Engineer: The target is a P-II family nitrogen regulator from Clostridia: MQLVIMIIHDSDHMNSILVKMMEAGIKGGSLIDCEGALQAIGRASSDPPPVFGSLREYLNPESAAKNKLLLCAMEDEKVAVAKQIANEVTGGLSKPNTGVMFCLPLLSHEGLK

The starting design is an antibody Fv: VH: QVQLVQSGGGLVKPGGSLRLSCAASGFTLGDEYMSWIRQAPGKGLEWVSDISAGTGNTEYADFVKGRLTISRDNVKNSMYLHMNSLRVEDTAVYYCARGYPFYGVWGQGTLVTVSA VL: EIVMTQSPGTLSLSPGETATLSCRASQMIFNTGIAWYQQRRGQAPRLLIYGASNRFTDTPDRFRGSGSGTDFILTISRLEPEDFAVYYCQYSRISGVTFGQGTKLEIK

Backbone model:
Amino acid sequence: MQLVIMIIHDSDHMNSILVKMMEAGIKGGSLIDCEGALQAIGRASSDPPPVFGSLREYLNPESAAKNKLLLCAMEDEKVAVAKQIANEVTGGLSKPNTGVMFCLPLLSHEGLK
Amino acid sequence: QVQLVQSGGGLVKPGGSLRLSCAASGFTLGDEYMSWIRQAPGKGLEWVSDISAGTGNTEYADFVKGRLTISRDNVKNSMYLHMNSLRVEDTAVYYCARGYPFYGVWGQGTLVTVSA
Amino acid sequence: EIVMTQSPGTLSLSPGETATLSCRASQMIFNTGIAWYQQRRGQAPRLLIYGASNRFTDTPDRFRGSGSGTDFILTISRLEPEDFAVYYCQYSRISGVTFGQGTKLEIK
Repeated sequence: MQLVIMIIHDSDHMNSILVKMMEAGIKGGSLIDCEGALQAIGRASSDPPPVFGSLREYLNPESAAKNKLLLCAMEDEKVAVAKQIANEVTGGLSKPNTGVMFCLPLLSHEGLK
Repeated sequence: QVQLVQSGGGLVKPGGSLRLSCAASGFTLGDEYMSWIRQAPGKGLEWVSDISAGTGNTEYADFVKGRLTISRDNVKNSMYLHMNSLRVEDTAVYYCARGYPFYGVWGQGTLVTVSA
Repeated sequence: EIVMTQSPGTLSLSPGETATLSCRASQMIFNTGIAWYQQRRGQAPRLLIYGASNRFTDTPDRFRGSGSGTDFILTISRLEPEDFAVYYCQYSRISGVTFGQGTKLEIK
């Protein structure tokens, strides 16, 4: 059994992934709104650091897309299902500004159904 | 003791109809992605149709659209392939299988013969 | 449409040898959607390898999958008599499933 941590930069992609995972028999999970470190720096500062023009857009909190983080525990065979779904929906997690997926073994768990 | 047990099939004339059955035990069929795969005599595997967990969204291979219909009965924990307007080229062993994107559980296969 | 082409069509070997079975996609695909199946004569197929390289339940460790992009390999070390069967590769997309045409592994 593994904990899957999936961070997807496009919320429409995350929504599609969740629907396809449910259709594949993967249920449950928790969805968290999150942001990148540069977005946090831009919002937290009343006088943001000077950056080059092309990077300034990444520090503008109104123009930056919010990330979605999914936490979902599943059996090992379902992890491969989740990976394929993520790849098909996003066109490949290896693409820039798409997302990342971590898969961690679960030593134990309580409260999963 | 996860198992898929198939029934139905047989000999039918071109233009005829059959219903194939696939009964699940050891799991809830409606919670899984389910598929039909066929194999003509001496030939390879060919995907026919699938039905999604939960909502029951269906997909069909281009060659069978409009003639073959997949359905699910959650009370009987079974799925079906409704076959109409059968052609000689539909002669095959038909398997039901569980999974997406890989089939980890297979039924034993049911032979359908379409012959004049 | 993605086409999966297996080679060779037939591979003749003796027990104890190593078999190398190839599967080529007509375009770049995700290795996470690749699977390999064994079908012994008169039986249903059984899943051996999923996600290009992960052994399914009860698959002996002499079965190994590899590859990415367009080229995928199933290697069977120390062939046993029961390994002489037909092998299929498969790629799954959300919009459909494609099998290779199969490789028959036969005893020399």

How does it sit?

Analyst: Every structure here is predicted, and every binding outcome is inferred from those models, not measured. Numbering is sequential along each chain; residues marked heavy or light are the antibody's, and the rest are the target's.

The heavy loops cover the target from Glu23 to Lys27 and reach Lys78, Val81 and Ile85 on a helix. The light chain follows that helix, hydrogen bonding to Gln84, Asn87 and Glu88.

Engineer: Does mutating heavy alanine 53 to leucine lose affinity?

Analyst: Yes, predicted affinity falls sharply. In CDR-H2, heavy Ala53 rests against Glu23, their backbones hydrogen bonded. The variant has no reliable placement, so crowding by leucine is only an inference. The starting design remains the reference.

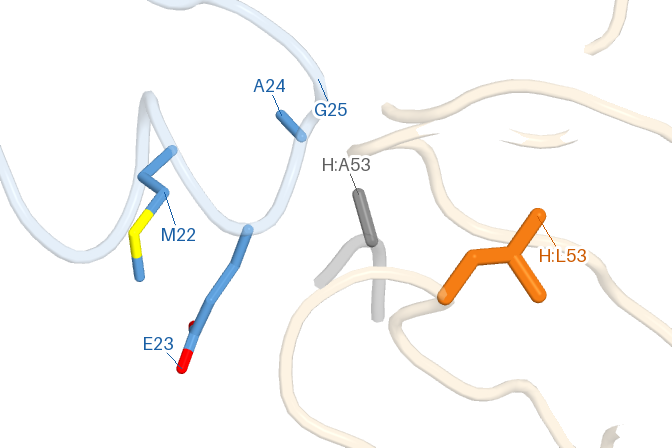
Heavy alanine 53 to leucine, overlaid on the earlier pose, with the old side chain gray, the new orange, and target Met22 to Gly25 blue. These views use one predicted model apiece and draw its polar contacts as dashes; the text follows the consensus of the predictions, so the two can differ.

Engineer: Do heavy serine 52 to lysine and light phenylalanine 30 to threonine improve complementarity?

Analyst: No, modelled binding worsens greatly. Heavy Ser52 lies against Glu23, and light Phe30, in CDR-L1, covers Asn87, Gly91 and Gly92. The variant's position is too uncertain to explain the loss or blame either mutation.

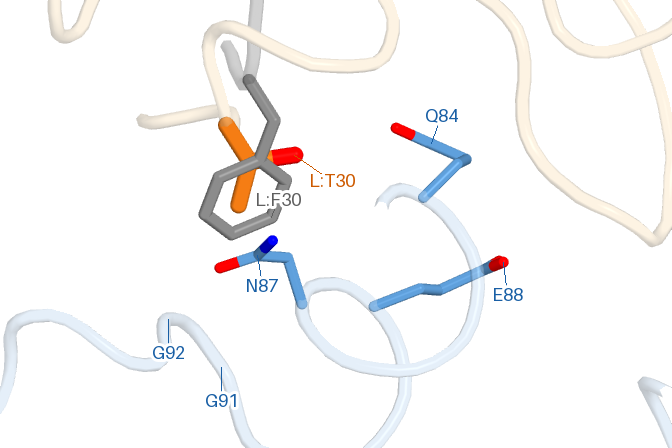
Light phenylalanine 30 to threonine, with target Asn87, Gly91 and Gly92.

Engineer: Does light serine 92 to tyrosine make a better binder than the reference?

Analyst: No, they are predicted to be on par. This CDR-L3 position bonds to Gln84 through its backbone, which tyrosine preserves. The new residue also leans on Gln84, but heavy Pro101 stops doing so. Serine stays.

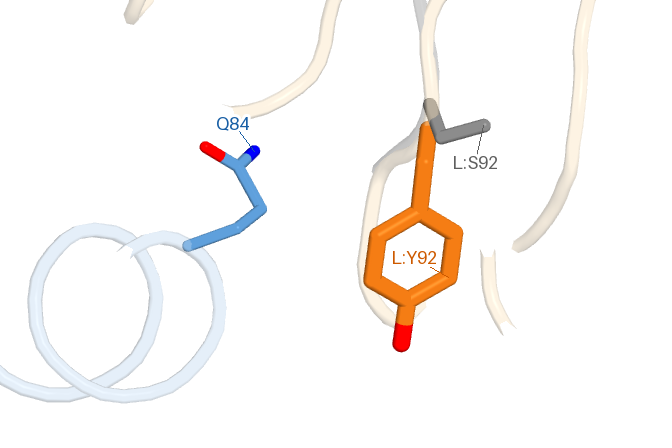
Light serine 92 to tyrosine, with target Gln84.

Engineer: Following heavy glycine 54 to tyrosine and light isoleucine 94 to leucine, how does binding compare?

Analyst: It is predicted to be better, making this the reference. Heavy Tyr54 reaches Met22 and Lys27, where glycine has no lasting contact. Light Leu94 retains isoleucine's contacts with Lys20 and Glu88. Heavy Thr55 gains a hydrogen bond to Glu23, while heavy Asp31 loses its salt bridge to Lys27. The added ring plausibly helps, but neither mutation is isolated.

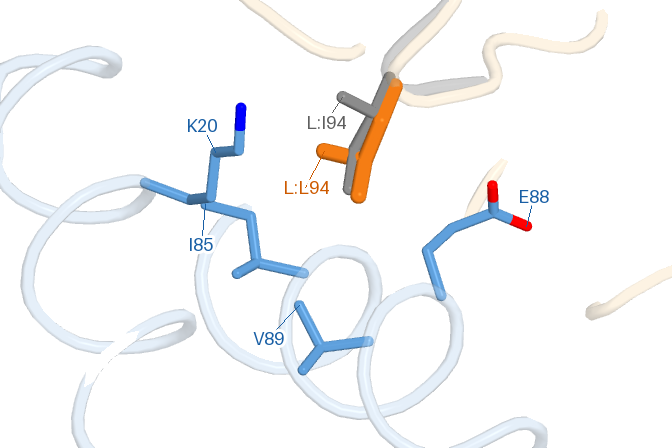
Light isoleucine 94 to leucine, with target Lys20, Ile85, Glu88 and Val89.

Engineer: Heavy tyrosine 33 to tryptophan with light phenylalanine 30 to isoleucine: help, hindrance or neither?

Analyst: A large predicted hindrance. Heavy Trp33, in CDR-H1, keeps Ala24 and adds Glu23. Light Ile30 holds only Asn87, giving up Glu88, Gly91 and Gly92. Hydrogen bonds also vanish from light Thr32 to Asn87 and from light Tyr91 to Gln84 and Glu88.

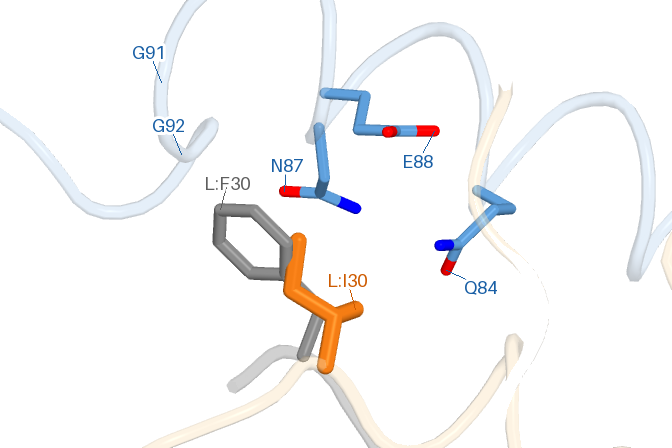
Light phenylalanine 30 to isoleucine, with target Asn87, Glu88, Gly91 and Gly92.

Engineer: Does the variant with heavy threonine 55 to glutamate and light threonine 32 to proline lose affinity?

Analyst: Yes, computed affinity drops. Heavy Glu55 loses the bond to Glu23 and only grazes Met22. Light Pro32 still meets Lys83 and Gln84 but, lacking a hydroxyl or backbone NH, forms no hydrogen bonds to Gln84 or Asn87. Either loss could matter.

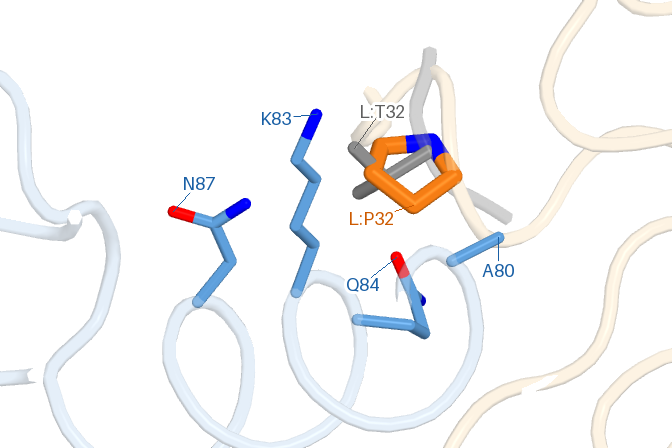
Light threonine 32 to proline, with target Lys83, Gln84 and Asn87.

Engineer: Does light glycine 33 to tyrosine improve the fit?

Analyst: No, predicted binding is far worse. Light Gly33 brings its backbone close enough to bond with Gln84, probably leaving little room for a ring. The variant gives no dependable pose to confirm that.

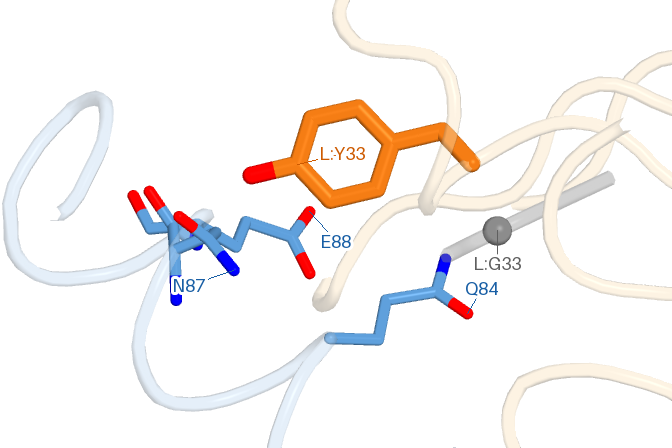
Light glycine 33 to tyrosine, with target Gln84, Asn87 and Glu88.

Engineer: Is the version with light phenylalanine 30 to tyrosine and light threonine 32 to serine a better binder?

Analyst: No, the predictions put it level with the reference, which stays. Light Tyr30 adds hydrogen bonds to the backbones of Asn87, Gly91 and Gly92, and light Ser32 preserves threonine's bonds. However, light Tyr91 loses its bond to Glu88 and light Leu94 leaves Lys20, perhaps cancelling the gains.

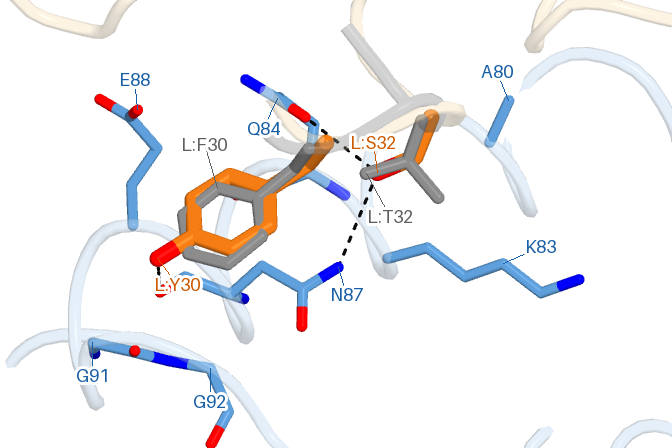
Light phenylalanine 30 to tyrosine and threonine 32 to serine, with target Gln84, Asn87, Gly91 and Gly92.

Engineer: Following light phenylalanine 30 to isoleucine alone, how does the binder compare?

Analyst: It is expected to bind far worse. Again only the Asn87 contact survives at this position, and light Thr32 and light Tyr91 lose the same bonds, so the damage does not require heavy Trp33. A flat ring over the target's glycines may steady the neighbouring polar contacts as a branched side chain cannot.

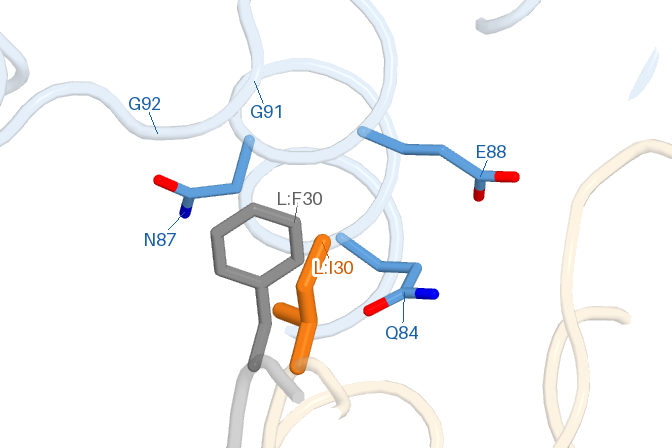
Light phenylalanine 30 to isoleucine, with target Gln84, Asn87, Glu88, Gly91 and Gly92.

Engineer: What is your verdict on heavy tyrosine 33 to histidine with heavy proline 101 to leucine?

Analyst: A predicted help, and both enter the reference. Heavy His33 still touches Ala24, and heavy Leu101, in CDR-H3, still meets Val81 and Gln84. The gains lie nearby: heavy Tyr54 adds Gly25, and heavy Tyr100 adds Ala24 and Val81. That packing may outweigh the hydrogen bonds lost from heavy Thr55 to Glu23 and light Leu94 to Glu88, though neither mutation can take sole credit.

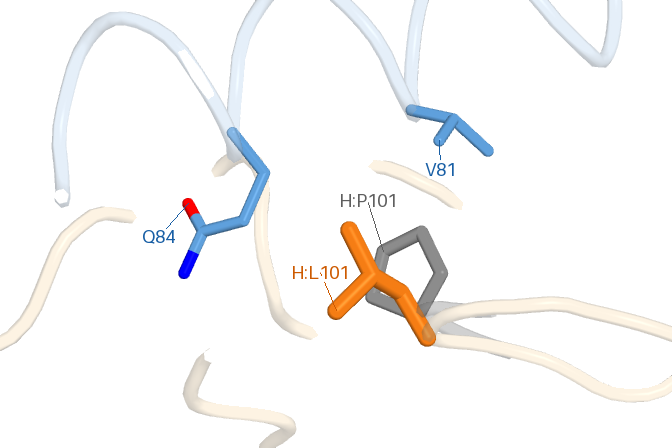
Heavy proline 101 to leucine, with target Val81 and Gln84.

Engineer: On this reference, do light phenylalanine 30 to tyrosine and light threonine 32 to serine cost affinity?

Analyst: No, predicted affinity is preserved. Light Tyr30 again bonds to the target backbone while light Tyr91 loses Glu88, and this time light Ser32 misses Asn87. Either ring seems acceptable, but the pair is not adopted.

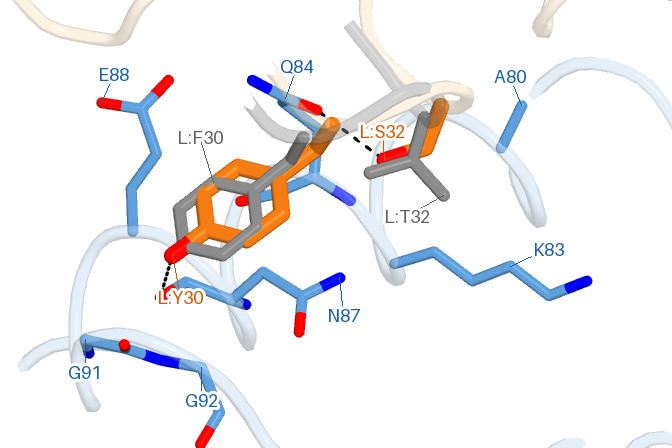
Light phenylalanine 30 to tyrosine and threonine 32 to serine, with target Lys83, Gln84, Asn87 and Glu88.

Engineer: Do heavy tyrosine 54 to glutamate and heavy phenylalanine 102 to isoleucine improve complementarity?

Analyst: No, modelled binding is about unchanged. Heavy Glu54 trades Met22 and Gly25 for a salt bridge to Lys27, which heavy Asp31 also engages. Heavy Ile102 keeps Glu77 and Val81 but loses Ala80. Charge pairing may compensate for reduced packing. The reference stands.

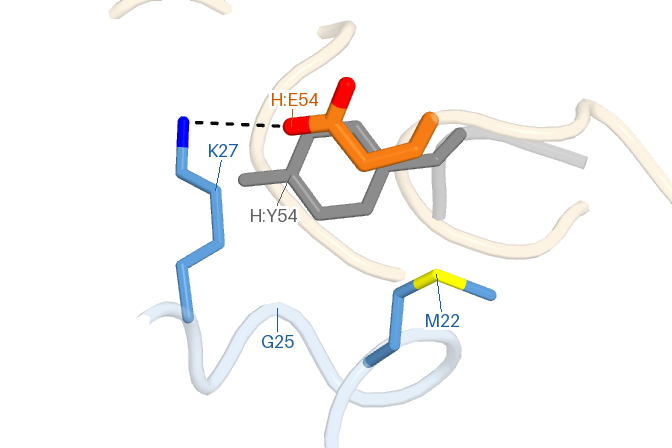
Heavy tyrosine 54 to glutamate, with target Met22, Gly25 and Lys27.

Engineer: Do heavy glutamate 32 to lysine and light phenylalanine 30 to lysine give a better binder?

Analyst: No, a far poorer one is predicted. Heavy Lys32 replaces a salt bridge to Lys78 with two positive charges close together. Light Lys30 merely brushes Gln84, and the neighbouring hydrogen bonds disappear as they do with isoleucine. Both mutations could contribute.

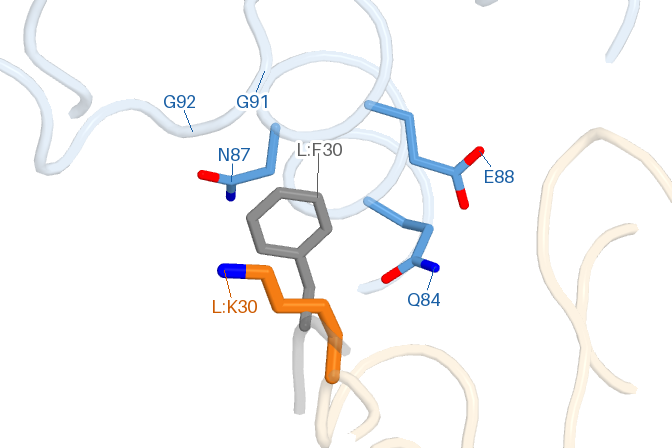
Light phenylalanine 30 to lysine, with target Gln84, Asn87, Glu88, Gly91 and Gly92.

Engineer: After light tyrosine 50 to arginine and light leucine 94 to tryptophan, how does binding compare?

Analyst: It is computed to be worse than the reference. Light Arg50, in the framework, keeps Ala80 but loses Glu77. Heavy Phe102 also leaves Glu77, although heavy Arg98 gains a salt bridge there. The bulkier light Trp94 keeps Lys20 and Glu88 but loses Ile85. Poorer packing at either site could be responsible.

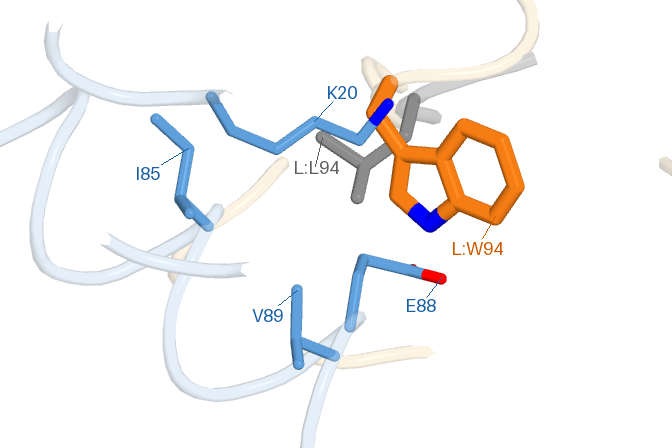
Light leucine 94 to tryptophan, with target Lys20, Ile85, Glu88 and Val89.

Engineer: Do heavy aspartate 31 to asparagine and light glycine 33 to lysine help, hinder or neither?

Analyst: They greatly hinder predicted binding. Heavy position 31 hardly reaches Gly25 either way. Light Lys33 gains a salt bridge to Glu88 but forfeits the backbone bond to Gln84, and light Phe30 comes away from Asn87 and Glu88. Like the tyrosine trial at light position 33, this suggests that bulk fits badly there.

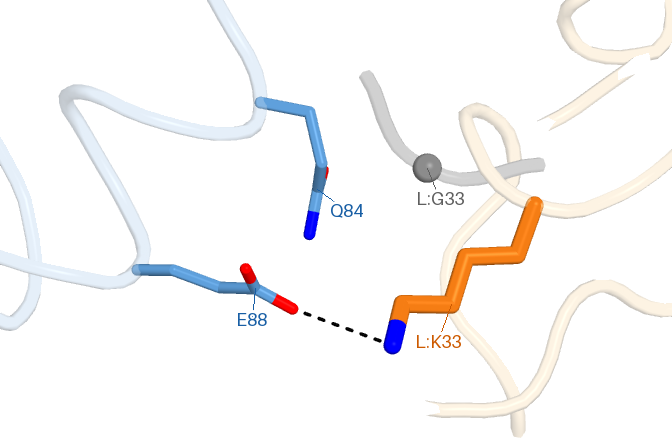
Light glycine 33 to lysine, with target Gln84 and Glu88.

Engineer: Does heavy histidine 33 to lysine lose affinity?

Analyst: Yes, a loss is predicted. Lysine gives up Ala24 and only skims Glu23, while light Thr32 and light Tyr91 lose their respective bonds to Asn87 and Glu88. Tyrosine, tryptophan and histidine all keep the Ala24 contact, suggesting that it favors a ring.

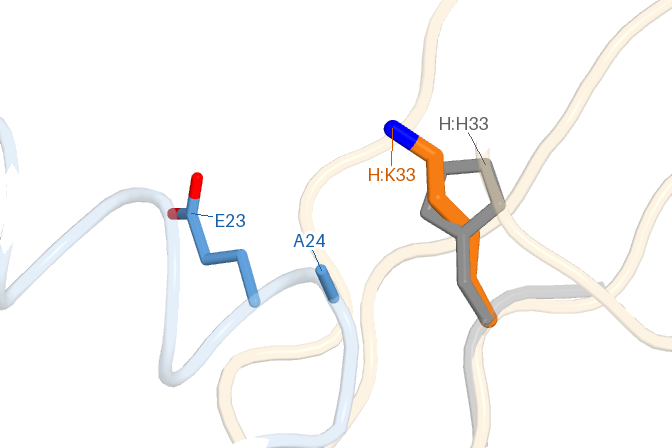
Heavy histidine 33 to lysine, with target Glu23 and Ala24.

Engineer: Does heavy leucine 101 to alanine improve complementarity?

Analyst: Yes, modelled binding improves, and this becomes the reference. Heavy Ala101 loses Gln84 and scarcely reaches Val81, while light Leu94 shifts from Ile85 to Val89. These contacts do not readily explain the gain.

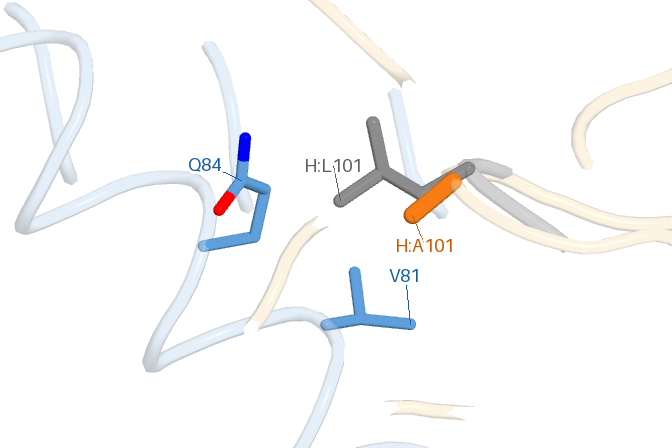
Heavy leucine 101 to alanine, with target Val81 and Gln84.

Engineer: Which design is best overall?

Analyst: The one carrying heavy tyrosine 33 to histidine, heavy glycine 54 to tyrosine, heavy proline 101 to alanine and light isoleucine 94 to leucine. Its interface is confidently modelled, and it is predicted to bind far better than the start.

Its sequence is: VH: QVQLVQSGGGLVKPGGSLRLSCAASGFTLGDEHMSWIRQAPGKGLEWVSDISAYTGNTEYADFVKGRLTISRDNVKNSMYLHMNSLRVEDTAVYYCARGYAFYGVWGQGTLVTVSA VL: EIVMTQSPGTLSLSPGETATLSCRASQMIFNTGIAWYQQRRGQAPRLLIYGASNRFTDTPDRFRGSGSGTDFILTISRLEPEDFAVYYCQYSRLSGVTFGQGTKLEIK

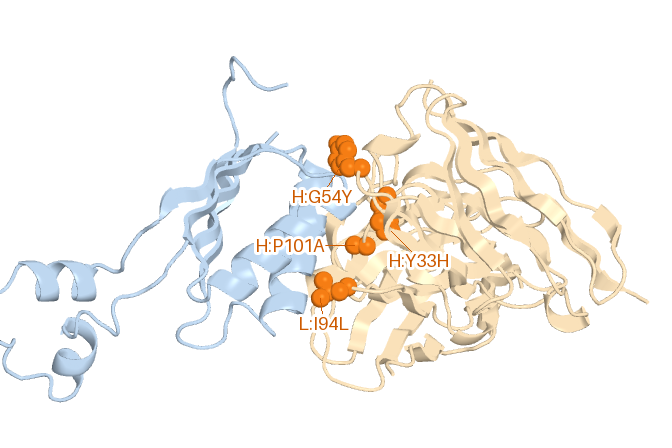
The final complex, with the target pale blue, the binder pale orange and side chains that differ from the start as orange spheres.

Engineer: What does this target want from a binder?

Analyst: The predictions favor an aromatic ring at light position 30, over Asn87, Glu88, Gly91 and Gly92, and glycine at light position 33 beside Gln84. Hydroxyl-bearing residues at light positions 32 and 91 supply hydrogen bonds to that helix, and light Leu94 fits between Lys20, Glu88 and Val89.

On the heavy chain, they favor a ring at 33 against Ala24, and alanine over leucine at both 53 and 101. Heavy Tyr100 and heavy Phe102 cover Val81. Paired mutations suggest, less firmly, keeping heavy Glu32 opposite Lys78 and giving heavy position 54 a side chain that reaches Lys27.

They argue against bulk at light 33 or heavy 53, removing the ring at light 30, and lysine at heavy 33. Extra hydrogen bonds or salt bridges do not reliably improve predicted binding when existing contacts are lost in exchange.